# Designing a minibinder against a DUF4431 protein

The target was a DUF4431 domain-containing protein from Alphaproteobacteria.

Target sequence: MLSGGLTIQAFPGPPNYEGVAHGDVEERVFILALPKAMCADDGLFIDATTGFDRVQVSAADDEVAGALVSAVGRRVALEGTAFGAHTAHHHAPLLLLADKVSVLD

Starting binder: SEVFSIVNAPLEFFENLLNKANDPRLKKALEYFISDMEELIEEFEERLEEAEDEEDYEELYEKLEEQLEIHVIFNKNEFNQFLDEFKKQ

Predicted structure:
């Protein structure tokens, strides 16, 4: 379970991930800003030597996707499966496929 | 993949779109998504080959298969967003 402030942020997208001036589309992704940096080890792409304070979030299904949209600008708790960044379309050190969203006050 | 059957339908989906695509930017985006998945599958297959016994192999297989399922969903969500934005240009 991860908690923090949920926003949508824009990044360079496909095909080259260099920027719209290069003919790329803009990617808009959910970012969970953690109140305190943490470490994680997924045994695959991220190890505990590097701290991070941002998580890129996507939805496991349409119901969660709707909940994420409604929760933008709010503090939330997210549950799901995480993995470390390993490609150009990963815009934070940790990524989370969320299967549950809880809005916090 | 003969090892991870769950990725075959998703890869076939992207490959079919690539075969029909005419716009160079769409083709390059599809090639990127396909290449990312293929490289991930190859890495996971290599890790399985390094397993010391059948019990370690089976445990690792379950972990890697779950990770592939998650990546498929992530990639599909990102591709759908790309298509929505691509159509606006």
């Amino acid at each position: 379970m991860l908690s923090g402030g949920l926003t949508i942020q824009a990044f360079p997208g496909p095909p080259n991930y260099e920027g719209v001036a290069h003919g790329d589309v803009e990617e808009r992704v959910f970012i969970l800003a953690l109140p305190k940096a943490m470490c994680a080890d997924d045994g695959l792409f991220i190890d505990a030597t590097t701290g991070f304070d941002r998580v890129q979030v996507s939805a496991a299904d349409d119901e969660v996707a709707g909940a994420l949209v409604s929760a933008v600008g709010r503090r939330v708790a997210l549950e799901g499966t995480a993995f470390g960044a390993h490609t150009a379309h990963h815009h934070a050190p940790l990524l989370l496929l969320a299967d549950k969203v809880s809005v916090l006050d | 993949s003969e090892v991870f059957s769950i990725v075959n339908a998703p890869l076939e989906f992207f490959e079919n779109l690539l075969n029909k695509a005419n716009d160079p930017r769409l083709k390059k985006a599809l090639e990127y998504f396909i290449s990312d998945m293929e490289e991930l599958i190859e890495e996971f297959e290599e890790r399985l080959e390094e397993a010391e016994d059948e019990e370690d192999y089976e445990e690792l297989y379950e972990k890697l298969e779950e990770q592939l399922e998650i990546h498929v969903i992530f990639n599909k969500n990102e591709f759908n967003q790309f298509l929505d934005e691509f159509k606006k240009q």

All structures and effects here came from computer prediction, and none was checked by experiment.

## Helix 3 and its neighbors

Round 1 changed the binder by Glu66→Ser/Gln67→Ile/Ile73→Gln. Glu66 had grazed the target's Thr81, while Gln67 lay against its Leu44 and Ile73 against its Leu97. The modelled interaction became much weaker. Ser66 had no lasting contact, while the other two kept their partners.

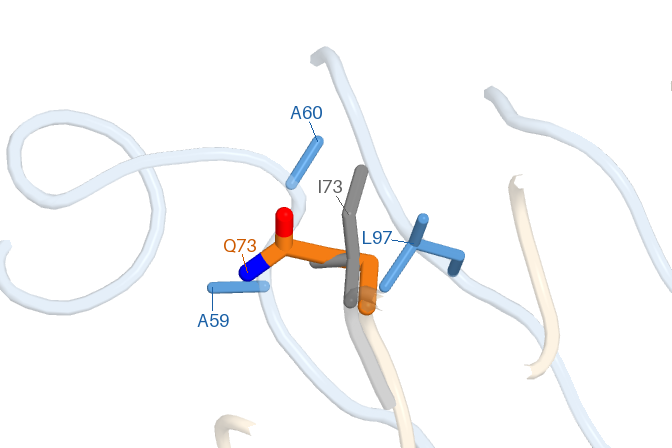
Ile73→Gln near target Ala59, Ala60 and Leu97, with the old side chain gray, the new one orange and the target blue. Only one of the repeated predictions is pictured each time, with dashes for its possible hydrogen bonds; a bond that most other predictions lack is treated as absent in the text.

Round 2 isolated Gln67→Ile, beside the target's Leu44. This was far inferior by the score. Ile67 still met Leu44, but binder Asp36 lost its hydrogen bond to target His89. Despite its greasy neighbor, position 67 may have needed an unbranched or polar side chain.

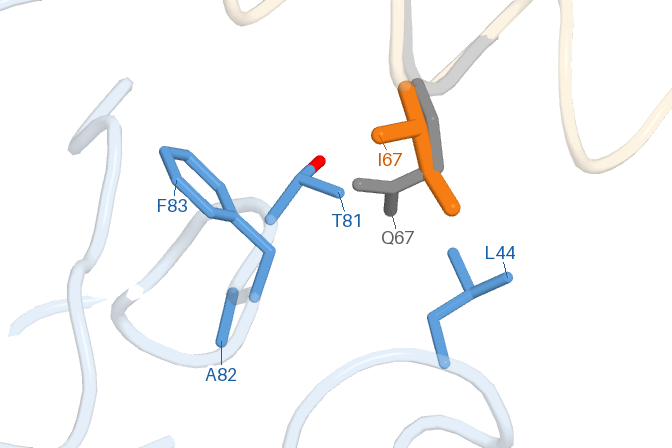
Gln67→Ile with target Leu44, Thr81, Ala82 and Phe83.

Round 3 combined Arg25→Lys/Gln67→Ile/Phe74→Ile. Arg25 had touched the target's Pro15 and hydrogen-bonded to its Gly23 backbone, while Phe74 rested on its Ser58, Phe83 and Leu95. Predicted binding was far weaker. Lys25 preserved arginine's contacts and Ile74 fell short of Leu95, but Ile67 alone could have explained the loss.

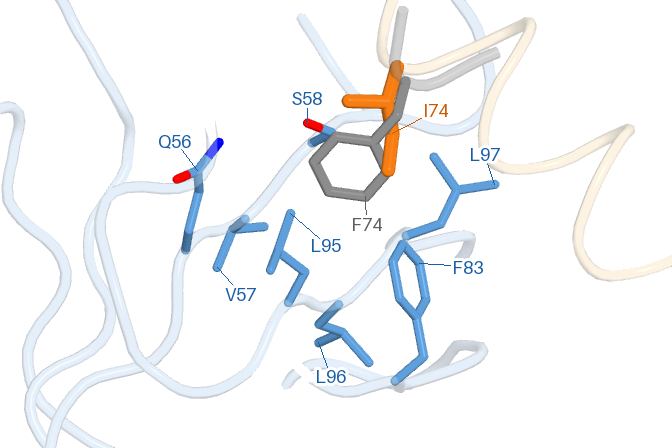
Phe74→Ile with target Ser58, Phe83, Leu95 and Leu97.

Round 4 paired Gln67→Ile/Phe74→Ile, altering the contacts with target Leu44 and around target Phe83. The score put it far below the current lead, still the starting design. No reliable binding pose emerged, and Ile67 was again a suspect.

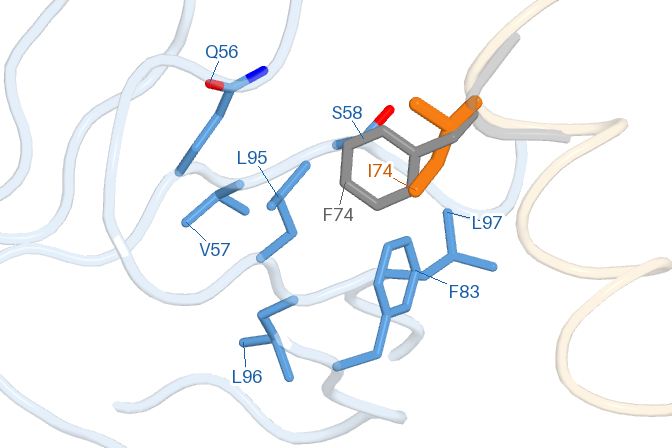
Phe74→Ile near the target's Ser58, Phe83 and Leu95.

Round 5 made Gln67→Ile/His71→Phe. His71 had leaned on the target's Phe83 and hydrogen-bonded to its His86. The modelled interaction weakened sharply, and the binder's placement was uncertain. Phenylalanine could not make that hydrogen bond, though its effect was inseparable from that of Ile67.

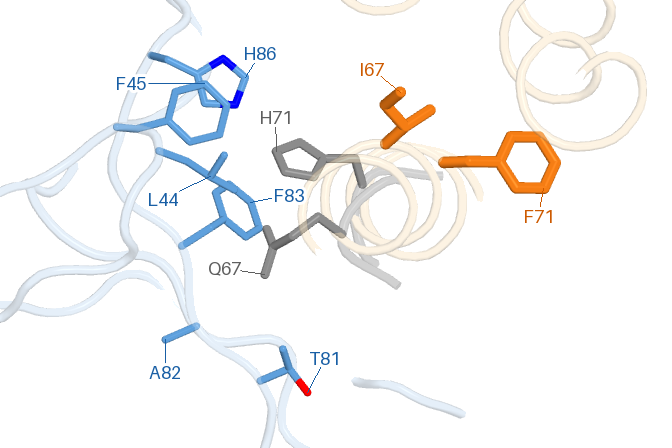
Gln67→Ile/His71→Phe laid onto the earlier design's pose, near target Leu44, Phe83 and His86.

## The target's loops around Pro15 and Leu44

Round 6 introduced Lys28→Met/Lys63→Glu/Phe82→Leu. Lys28 had touched target Pro15 and hydrogen-bonded to Asn16, Lys63 had bonded to the target's Asp42 backbone, and Phe82 had covered target Pro14 and Val25. The variant was predicted to bind more weakly. Met28 kept only Pro15, Glu63 lost contact, and Leu82 traded Val25 for Glu27. Losing the lysines' hydrogen bonds plausibly contributed, as did bringing a negative charge near Asp42.

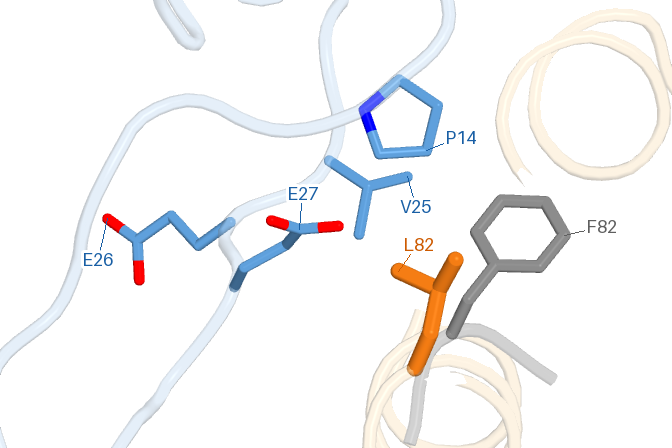
Phe82→Leu with target Pro14, Val25, Glu26 and Glu27.

Round 7 tested Arg47→Glu/Phe74→Asn. Arg47 had lain along the target's Leu44, hydrogen-bonding to the backbone there and at Gly43, and Phe74 had sat against target Phe83 and Leu95. The result was far inferior by the score, without a dependable pose. Glutamate could not donate arginine's hydrogen bonds, and asparagine probably suited the hydrophobic patch poorly.

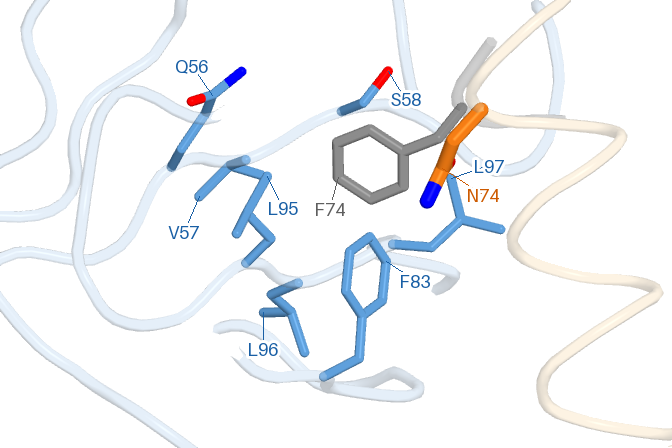
Phe74→Asn laid onto the earlier design's pose, near target Ser58, Phe83 and Leu95.

Round 8 made Lys28→Leu/Ala29→Met. Both original residues had touched the target's Pro15, with Lys28 also bonding to its Asn16. The modelled interaction got weaker. Both replacements reached Pro14, but the Asn16 bond vanished, and binder Gln81 left target Arg28. Added hydrophobic bulk apparently did not repay the lost polar contacts.

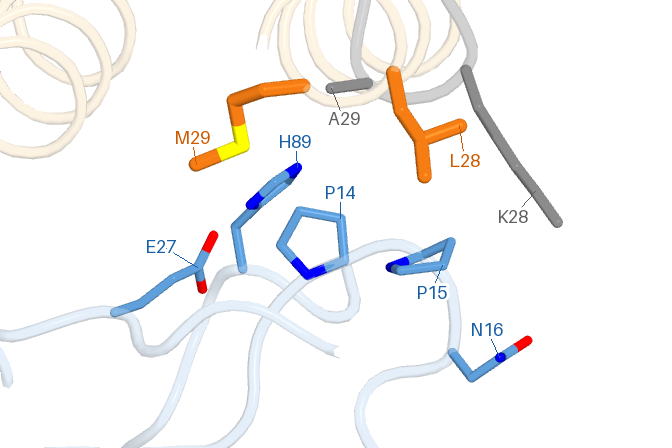
Lys28→Leu/Ala29→Met with target Pro14, Pro15 and Asn16.

Round 9 brought together Arg25→Lys/Glu39→Asp/Phe74→Ile. Arg25 had engaged target Pro15 and Gly23, Glu39 had no regular partner, and Phe74 had contacted target Ser58, Phe83 and Leu95. This design was predicted to bind more tightly and became the current lead. Lys25 retained its contacts, Asp39 stayed unengaged, and Ile74 exchanged Leu95 for Leu97. No change could be credited alone, but the contrast with round 3 pointed again to Ile67 as that round's problem.

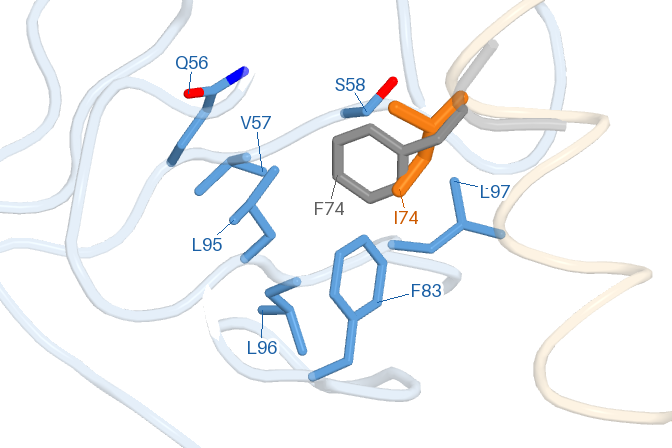
Phe74→Ile among target Ser58, Phe83, Leu95 and Leu97.

Round 10 changed only Arg47→Lys, at the residue bonded to the target's Gly43 and Leu44 backbone. Predicted binding fell far below the current lead's, and no trustworthy pose was found. Positive charge was evidently insufficient, perhaps because arginine's longer, forked end could bridge backbone carbonyls.

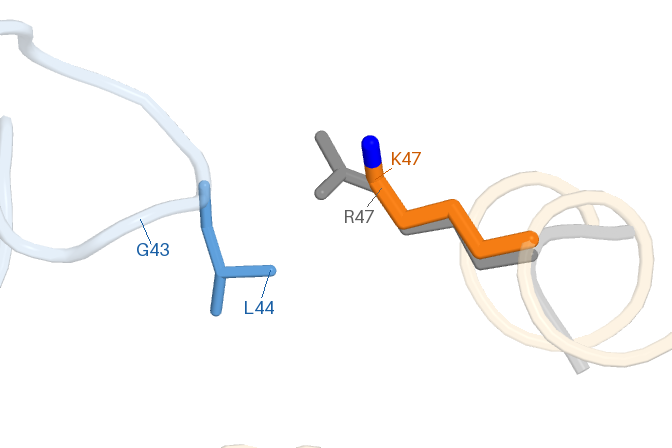
Arg47→Lys beside target Gly43 and Leu44.

## The target's strands and the surrounding contacts

Round 11 applied Arg47→Trp/Ile70→Ala/Gln81→Arg. Arg47 had held the target's Gly43 and Leu44, Ile70 had touched its Thr81, Phe83 and Leu97, and Gln81 had lain against its Arg28, bonding to the backbone. The modelled interaction was much weaker, with no well-defined pose. Losing Arg47 may have sufficed, and Arg81 might also have repelled the target's Arg28.

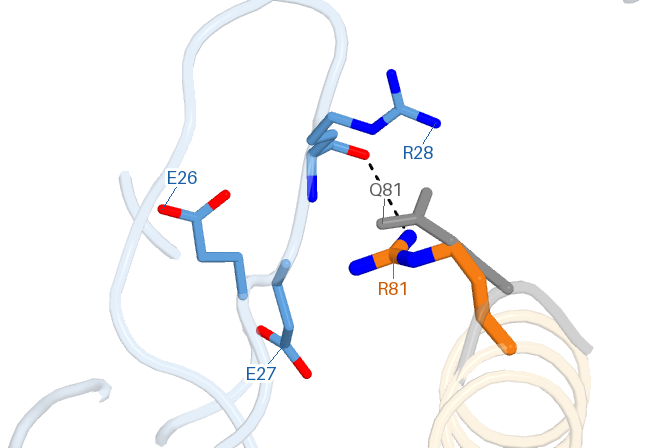
Gln81→Arg near target Glu26, Glu27 and Arg28.

Round 12 tested Ile73→Gln alone, at a contact with the target's Leu97. By the score it was far inferior, and its pose was unresolved. A polar amide seemed a poor partner for leucine, at least in this background.

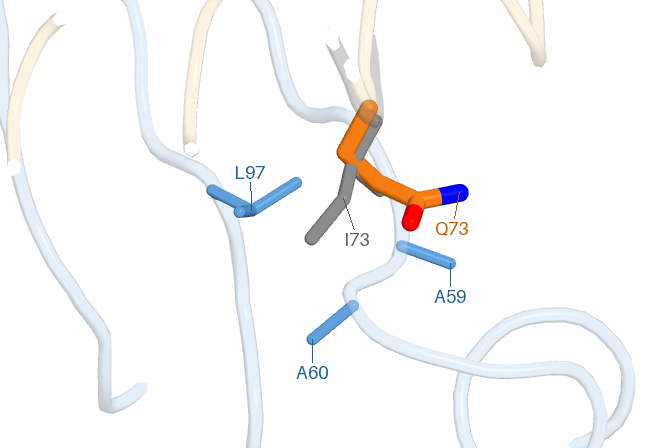
Ile73→Gln beside target Ala59, Ala60 and Leu97.

Round 13 made Ile70→Ala/Ile73→Gln. Both isoleucines had touched target Leu97, and Ile70 also Thr81 and Phe83. The modelled interaction got stronger, making this the current lead. Both replacements kept those partners, while binder Glu43 reached target Phe45 and binder Lys63 moved its backbone bond from target Asp42 to Asp41. Ala70 thus reversed the effect of Gln73, possibly by letting the helix settle differently, although it was never tested alone.

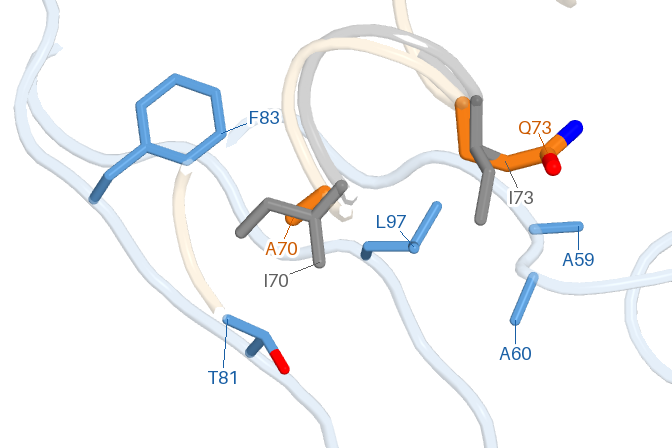
Ile70→Ala/Ile73→Gln with target Thr81, Phe83 and Leu97.

Round 14 tried Glu66→Ser/His71→Phe. In the current lead, Glu66 brushed target Thr81 and His71 rested on target Phe83. The pair was predicted to bind much more weakly. Ser66 remained marginal and Phe71 added a contact with target His86, but hydrogen bonds from binder Tyr32 to the target's His89 backbone and from binder Glu78 to target Tyr17 disappeared. The larger ring may have disturbed that polar network.

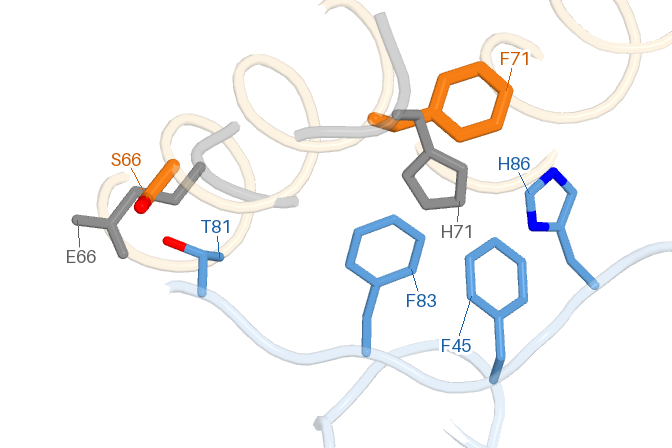
Glu66→Ser/His71→Phe with target Thr81, Phe83 and His86.

Round 15 combined Pro10→Ala/Met37→Leu/Glu43→Leu. Only Glu43 had consistently touched the target, at Phe45. The design was far inferior by the score. Leu43 kept that contact, but binder Lys63 lost target Asp41 and Asp42, and binder Gln67 lost target Phe83. An indirect shift in the helices was possible, but the cause was unclear.

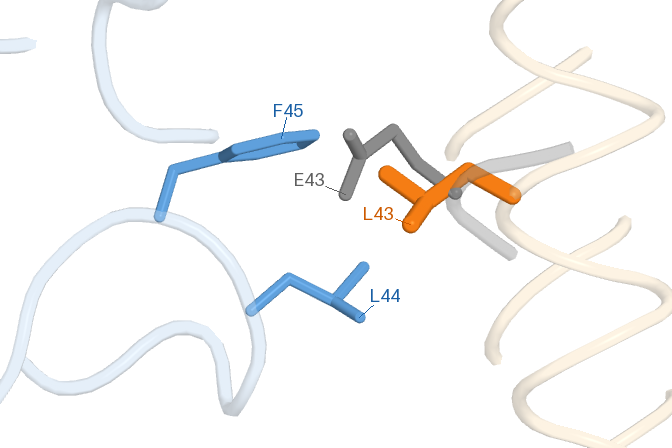
Glu43→Leu near target Leu44 and Phe45.

Round 16 made Val72→Ala, at a position without lasting target contact. Predicted binding grew tighter, and the change was kept. Ala72 also stayed clear of the target, but binder Lys63 regained the Asp42 backbone bond and, with binder Leu64, met target Leu44, while binder Glu43 left Phe45. Alanine's greater helix propensity or smaller size may have adjusted helix 3.

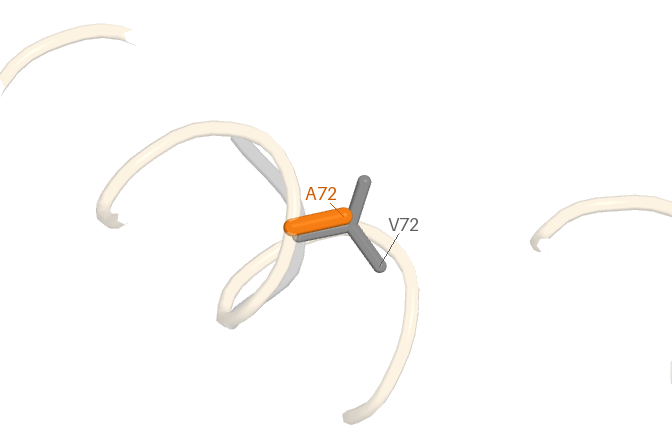
Val72→Ala, with no target residue near enough to be drawn.

## The whole interface

The round 16 design was the best overall, far superior to the start by the score and with a confidently predicted interface. It carried Arg25→Lys/Glu39→Asp/Ile70→Ala/Val72→Ala/Ile73→Gln/Phe74→Ile.

Final binder: SEVFSIVNAPLEFFENLLNKANDPKLKKALEYFISDMEDLIEEFEERLEEAEDEEDYEELYEKLEEQLEAHAQINKNEFNQFLDEFKKQ

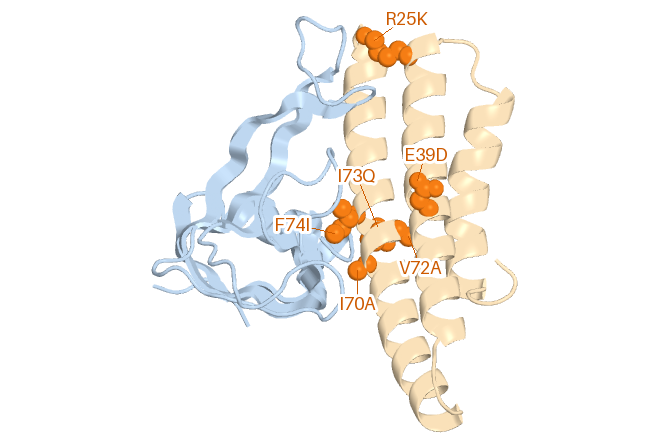
The final complex, with the target pale blue, the binder pale orange and side chains that differ from the start as orange spheres.

At the target's Leu44 loop, the predictions favored binder Arg47 and Lys63 as hydrogen-bond donors to the backbone, with Leu40 and Phe44 supplying hydrophobic cover for target Phe45. They also favored Gln67, whose amide reached the target's Ala82 backbone in the final model. Around target Phe83 and Leu97, they favored compact, nonpolar Ala70 and Ile74 alongside His71, with small Ala72 away from the contact surface.

Near the target's Pro14 and Pro15, the best designs kept Lys25, Lys28 and Phe82, combining packing with the lysines' hydrogen bonds. Binder Tyr32, Asp36 and Glu78 bonded to target His89, and Asn77 to target Ser58, though these positions were never varied.

The predictions argued most directly against Ile67, against replacing Arg47 even with lysine, and against Gln73 without Ala70. Phe71 and hydrophobic residues at position 28 were also disfavored, though only in combination with other changes.